Binder design against a Mycobacterium tuberculosis 2'-5' RNA ligase family protein

The surface covered on this 2'-5' RNA ligase family protein is made largely of strands, bordered by helices and loops, and mixes hydrophobic side chains with many arginines. A 65-residue minibinder lays one strand between two of the target's, with a helix and a long tail reaching further across. All structures and binding effects described here are computed, not measured.

Target sequence: MSLAVAERIAPEVDEPLGAVARRLPLDCVIGAPVLFGRANVVFTRLVVPTSELLALHAEVHRLCGPHLAPAPMANSLPGQWTAHVTLARRVGGHQLGRALRIAGRPSRIDGRFAGLRRWDGNTRAEYLLG

Starting binder sequence: MISEDDYYDKNANFVVLFLSLEGSGRRAIRKIRRKLKESEEKELKKGKVSKENPMEVVTEKDDFL

Computed backbone of the complex, before any changes:
Amino acid sequence: MSLAVAERIAPEVDEPLGAVARRLPLDCVIGAPVLFGRANVVFTRLVVPTSELLALHAEVHRLCGPHLAPAPMANSLPGQWTAHVTLARRVGGHQLGRALRIAGRPSRIDGRFAGLRRWDGNTRAEYLLG
Amino acid sequence: MISEDDYYDKNANFVVLFLSLEGSGRRAIRKIRRKLKESEEKELKKGKVSKENPMEVVTEKDDFL
């Protein structure tokens, strides 16, 4: 589940994010399908936005926001963020019924998020932050 | 995640801060992804799905998106 997305990040962000990582693991509920896009759909499932999840997400942005360049992507910001788990991308309109029958079940999944991670696509490296 | 998803292409350079699932929730998502992939493979074998535009089922290596 992505919390923040940008083109670049200063690695100095890793130390302050340690405080967020210590709040893990976080229990979650994976809920209804959420679709992004129009012609090329991103098929996802909602992560139910509990007060604890929204607070953790806001704290991540408070700590990392100054280190994201040129800026965080707008749809990853507090108040604009839809918490989700992605299942498939480039889903055509003719495939939506089939995707829903498969990926919309079960209607509720109890889950747990562990480990705050940073993926750097510029170096293709992943870092565990806690 | 985003309606303008060219930014999240596997060839795009971006940075993601993310949380990963563990336990039964992770297994449940993996099972759904497997079923989607198997379903897409069956449609391609029927020869009625365009090979140019199959859906892209997420793998664990790309789970940060």

Every swap is in the binder, and each variant is compared with the baseline, the best design so far.

1. Q: What follows from S3D, near the N-terminus, and L19V, in the strand? A: The pair is predicted to be tolerated, and the baseline stays. Valine keeps the backbone hydrogen bond to target M1 and still nestles against L24, F113 and L116, trading contact with L3 for M1. A shorter hydrophobic side chain apparently suffices. The new aspartate only grazes target N75.

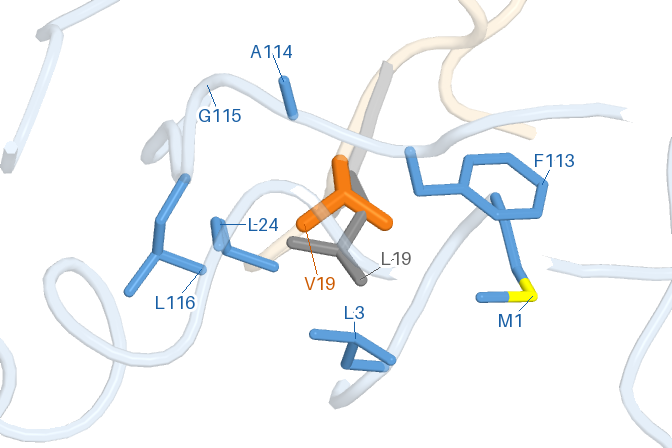
L19V beside target L3, L24, F113 and L116, with the old side chain gray, the new one orange and target residues blue, as in all close-ups. Here and below, any dashes link polar atoms that lie close in one sampled model; the text goes by what most predictions agree on, which may be fewer bonds.

2. Q: How does the binder fare with F18L in the strand and L65F at the C-terminus? A: It performs about equally in silico, so neither swap is kept. Leucine retains backbone pairing and side-chain contact with target R117 but loses the ring's reach to W119 and E126. The terminal phenylalanine adds contact with target R89, so a loss and a gain may cancel.

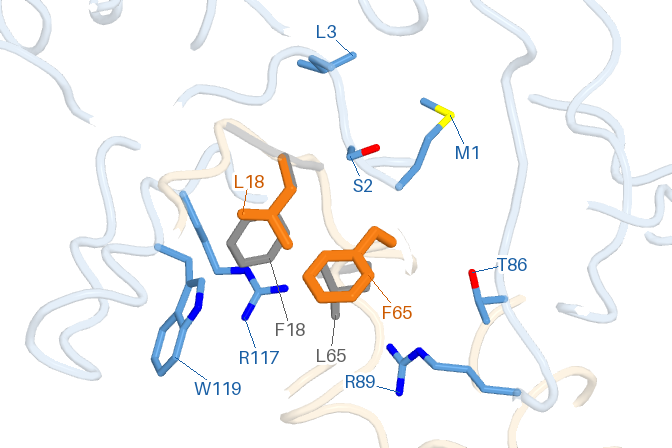
F18L and L65F with target T86, R89, R117 and W119.

3. Q: What do the loop swaps F14L and E56G do? A: Their predicted effect is neutral, leaving the baseline in place. Leucine adds contact with target V5 and E7, while glycine gives up glutamate's salt bridge to target R90 and its packing against R89. Both positions keep their backbone hydrogen bonds, which need no particular side chain.

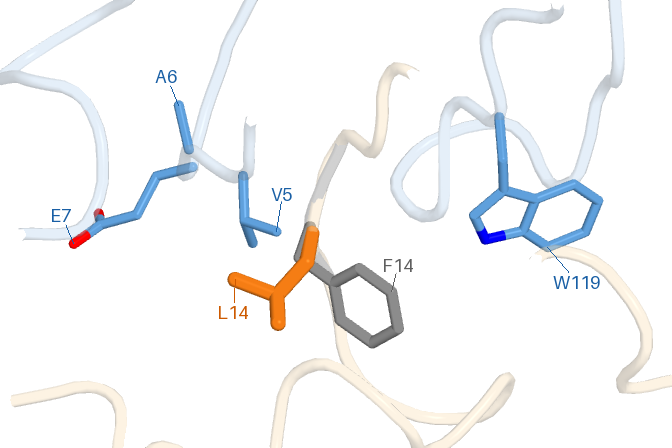
F14L near target V5, A6 and E7.

4. Q: What happens when S3D accompanies E40D, in the second helix? A: Predicted binding is much the same, and the baseline holds. Although shorter than glutamate, aspartate 40 still hydrogen-bonds to target Q95 and forms a salt bridge with R98, so either acid seems to serve. Position 3 has no lasting target contact.

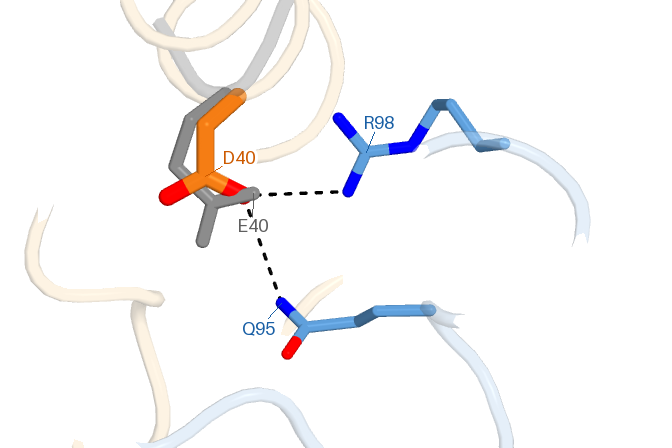
E40D with target Q95 and R98.

5. Q: How do A28S, in the second helix, and D62G, in the tail, compare with the baseline? A: They are level with it in silico and are set aside. Serine is small enough to sit against target I109 as alanine does. Position 62 only brushes target R89 with either residue, so there is probably little to lose.

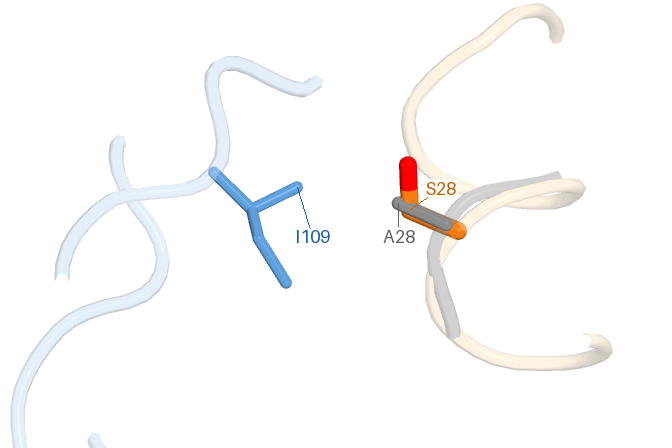
A28S next to target I109.

6. Q: What comes of L21Q, in the strand, with L65E? A: The combination is predicted to be tolerated, without replacing the baseline. Polar glutamine loses leucine's hydrophobic contacts with target I30 and F113, and the backbone of residue 65 switches partners from target T86 to M1. The binder shifts, and its N13 finds new hydrogen bonds to target A6 and E7, which may compensate.

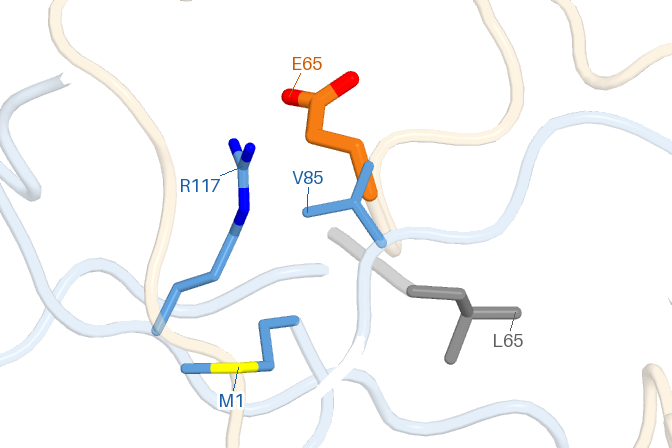
L65E near target M1, V85 and R117, with the old binder laid onto the new pose.

7. Q: What is the effect of M1L, at the N-terminus, and D5T, in the first helix? A: The variant is an equivalent predicted binder, so the baseline remains. Neither residue at position 1 holds on to the target. Threonine 5, with its methyl group, meets target V42 where aspartate had no steady partner, but no net benefit appears.

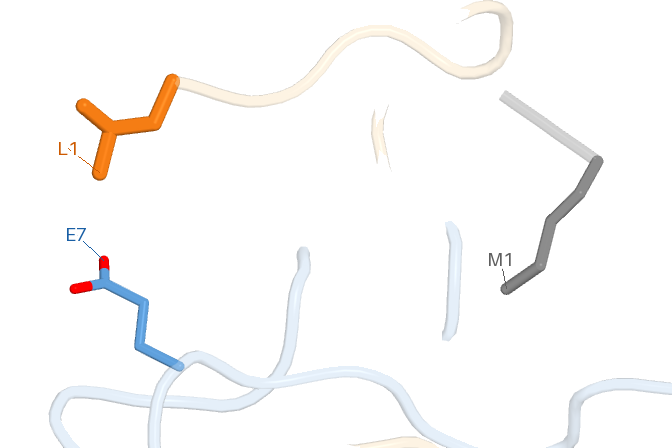
M1L and target E7, with the old binder laid onto the new pose.

8. Q: Where do the loop swaps I2S and F14N leave the design? A: About where it is, in silico, and both are dropped. Serine loses isoleucine's hydrophobic contact with target M73. Asparagine touches target V5 and preserves the backbone bond to G121, suggesting that position 14 does not require a ring.

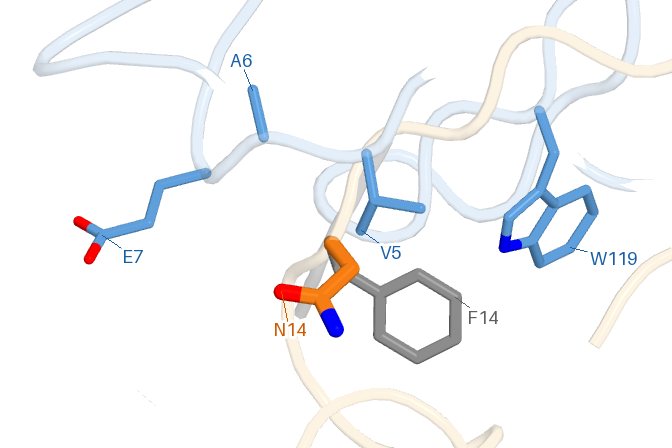
F14N near target V5, A6 and E7.

9. Q: What results from Y7M, in the first helix, and F64V, in the tail? A: The predicted effect is negligible, and the baseline stands. Methionine forfeits tyrosine's contacts with target V5 and M73 and just skims N75, while valine still leans on target W119. Neither aromatic side chain appears essential.

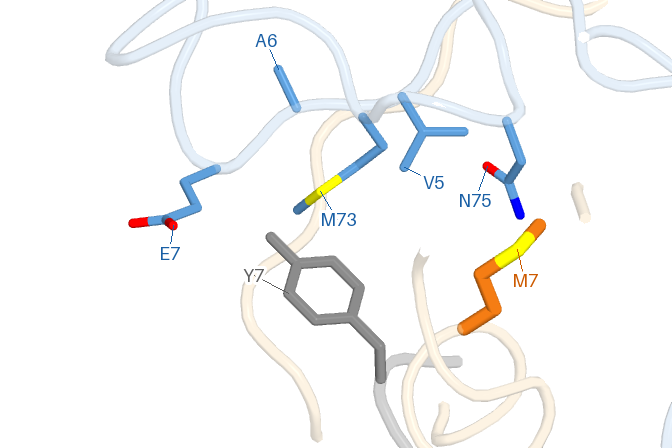
Y7M with target V5, M73 and N75.

10. Q: How does S3T perform together with F18Y? A: The pair matches the baseline in silico and is not retained. Tyrosine keeps the contacts with target R117 and W119, and its hydroxyl allows a hydrogen bond to E126. That bond may do little more than replace bonds to water. Threonine makes only glancing contact with target M73.

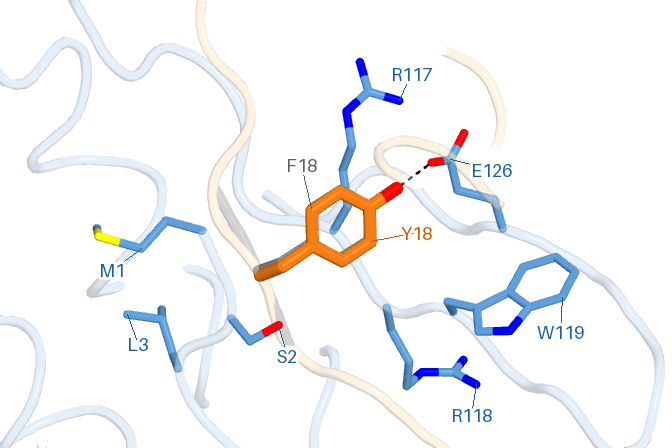
F18Y with target R117, W119 and E126.

11. Q: What about R33I, in the second helix, with F64L? A: These swaps are predicted to be tolerated, with no change of baseline. Isoleucine cannot make arginine's hydrogen bond to the backbone of target T86 and only lightly meets L87, so that bond seems dispensable. Leucine 64, like phenylalanine and valine, rests against target W119.

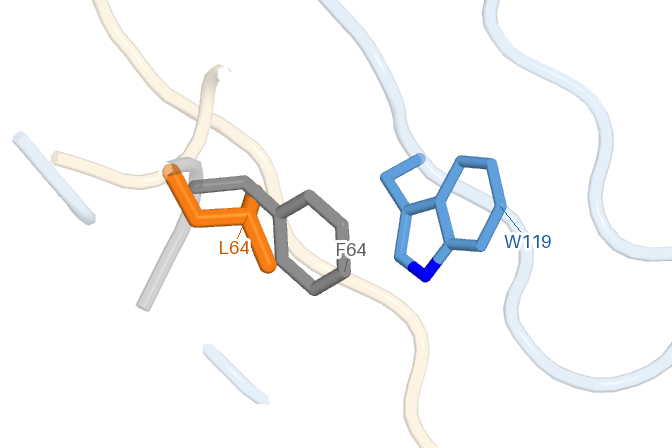
F64L beside target W119.

12. Q: What follows from V15K, in the strand, and P54M, in the tail? A: This variant outperforms the baseline in silico and replaces it, carrying both swaps forward. Lysine keeps valine's backbone pairing with target A6 and its contacts with R8 and I9, loses R118, and adds a salt bridge to D120 and a hydrogen bond to the E7 backbone. A long side chain with a charged tip plausibly suits this partly polar site. Methionine hardly engages the target, but its binder neighbours N53 and M55 gain contacts with target Q95 and A88, respectively, so either swap could contribute.

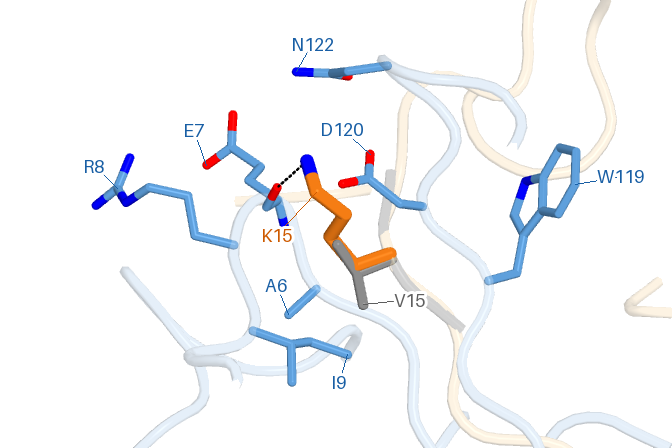
V15K among target A6, E7, R8, I9 and D120.

13. Q: What do L17D, in mid-strand, and L65Y do? A: The predicted effect is negative, and the baseline is kept. Binder leucine 17 sits among target A4, I9, L17, C64 and R118 and pairs with the backbone of L3 and A4. Aspartate abandons all of these for target S2 and R117, forming a salt bridge with the latter. Losing the hydrophobic pocket, which suits a charge poorly, is the likely cost, though tyrosine 65 also moves its backbone bond from target T86 to R89.

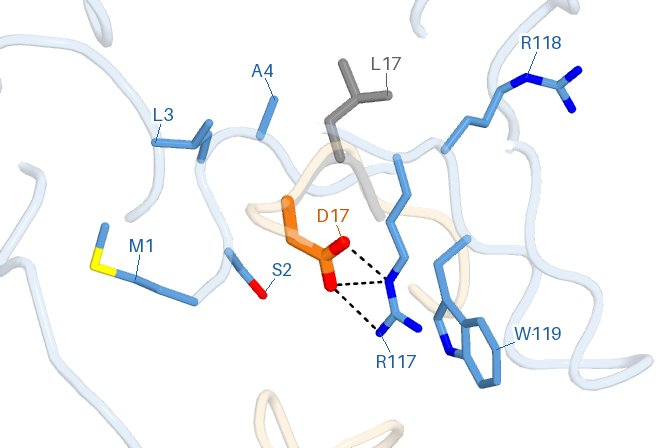
L17D with target S2, L3, A4 and R117.

14. Q: How does the design respond to L17F with L36Y, in the second helix? A: It is a far poorer predicted binder, and both swaps are discarded. Phenylalanine keeps leucine's partners and also reaches target V13 and L129. Tyrosine adds target L87, A88 and A99 to I102 and A103. These extra contacts do not explain the drop. One or both rings may crowd their sites, and binder E40 does lose its hydrogen bond to target Q95, but neither swap can be blamed alone.

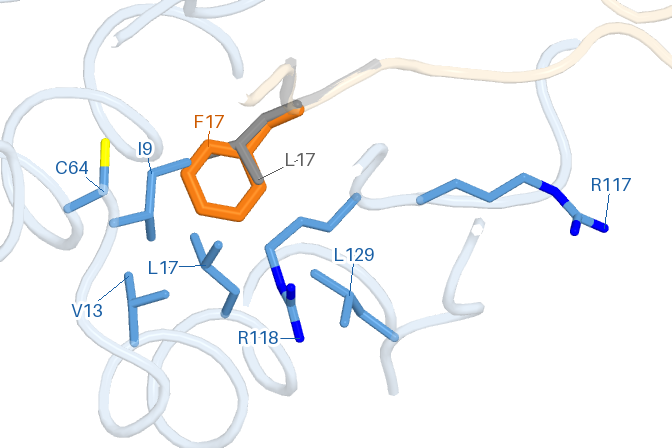
L17F among target I9, V13, L17, C64 and L129.

15. Q: What is the result of V16F, in the strand, and E43R, in the second helix? A: Predicted binding changes little, so the baseline continues. Phenylalanine loses contact with target S2 but keeps V5 and W119, including the backbone bond to W119. Arginine 43 brings a positive charge close to target R98, a repulsion that flexible side chains may soften.

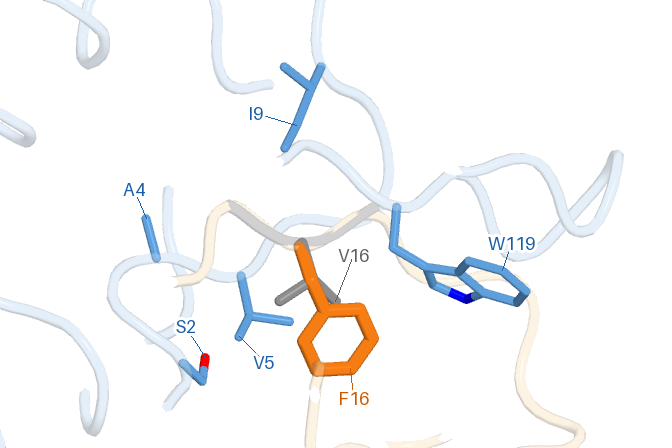
V16F with target S2, V5 and W119.

16. Q: What happens when F14L is paired with V58L, in the tail? A: The pair is predicted to be advantageous, and both swaps enter the baseline. Leucine 14 adds target E7 to its contacts with V5 and G121. Leucine 58 has the same partners as valine, target T86 and L87, and perhaps fills the space better. Elsewhere, binder D63 gains backbone pairing with target M1. F14L brought no net gain alongside E56G on the earlier baseline, so the credit remains uncertain.

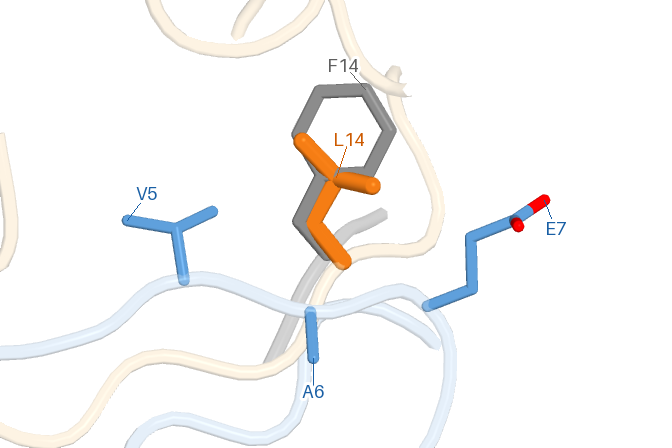
F14L beside target V5, A6 and E7.

17. Q: What comes of E22V, just after the strand, with R33L? A: The variant underperforms in silico and is set aside. Valine keeps backbone pairing with target R112 but cannot form glutamate's salt bridge to it. Leucine 33 exchanges the hydrogen bond to target T86 for contact with L87, which binder I32 no longer touches. Because the variant with R33I lost the same hydrogen bond without a predicted penalty, the missing salt bridge is the likelier cause.

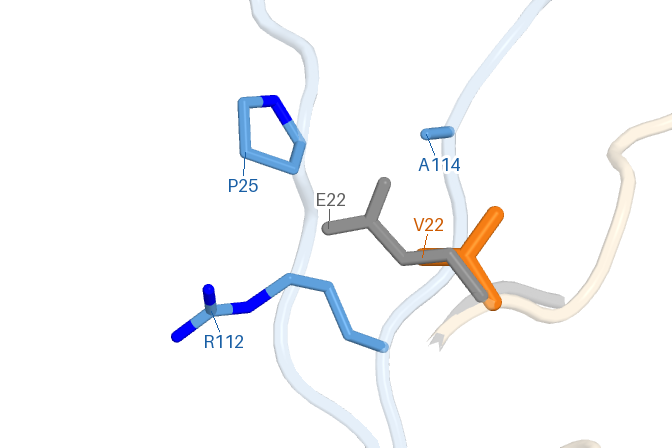
E22V with target P25, R112 and A114.

18. Q: How do K15Y and V49T, in the tail, fare? A: Their predicted effect is neutral, and the baseline is unchanged. Tyrosine replaces lysine's salt bridge to target D120 with a hydrogen bond and still bonds to N122. Reach and a polar tip may therefore matter more than charge. Position 49 stays on the fringe of target Q95.

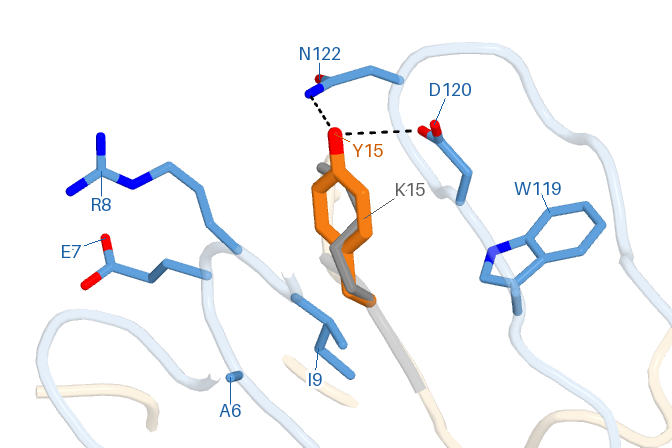
K15Y among target E7, R8, I9, D120 and N122.

The best design carries F14L, V15K, P54M and V58L. It is a far better predicted binder than the start, with a confidently modelled interface.

Final binder sequence: MISEDDYYDKNANLKVLFLSLEGSGRRAIRKIRRKLKESEEKELKKGKVSKENMMEVLTEKDDFL

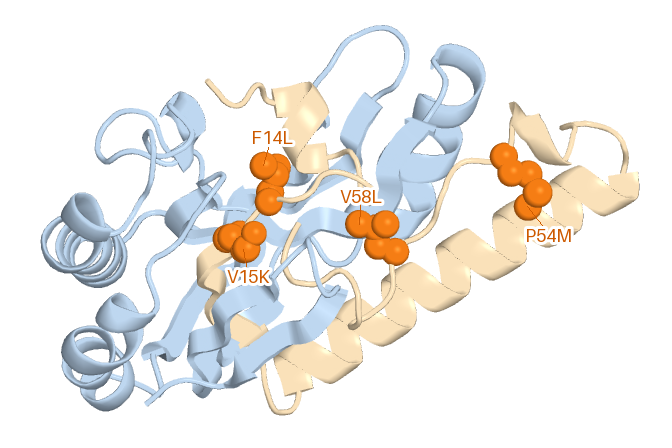
The final complex, with the target pale blue, the binder pale orange and side chains that differ from the start as orange spheres.

The predictions favor a binder whose residues 14 to 22 pair along the target's backbone, with M1 to A6 on one side and R112 to G121 on the other. Within this stretch, they favor leucine at 17 for the pocket around target I9, L17 and C64, a hydrophobic residue at 19, a long, polar-tipped residue at 15 facing target D120, and probably an acid at 22 facing target R112. The best model also has leucines at 14 and 58 and methionine at 54, though their separate contributions are unresolved.

Along the second helix, the favored design sets aliphatic residues at 29, 32 and 36 against the target patch containing L87 and A103, with an acid at 40 for target R98. The binder's ends appear permissive. The predictions argue against aspartate at 17, against enlarging 17 and 36 to aromatics together, and against making 22 and 33 both hydrophobic. Since every variant pairs its swaps, these preferences are inferences, and extra contacts alone do not ensure better predicted binding.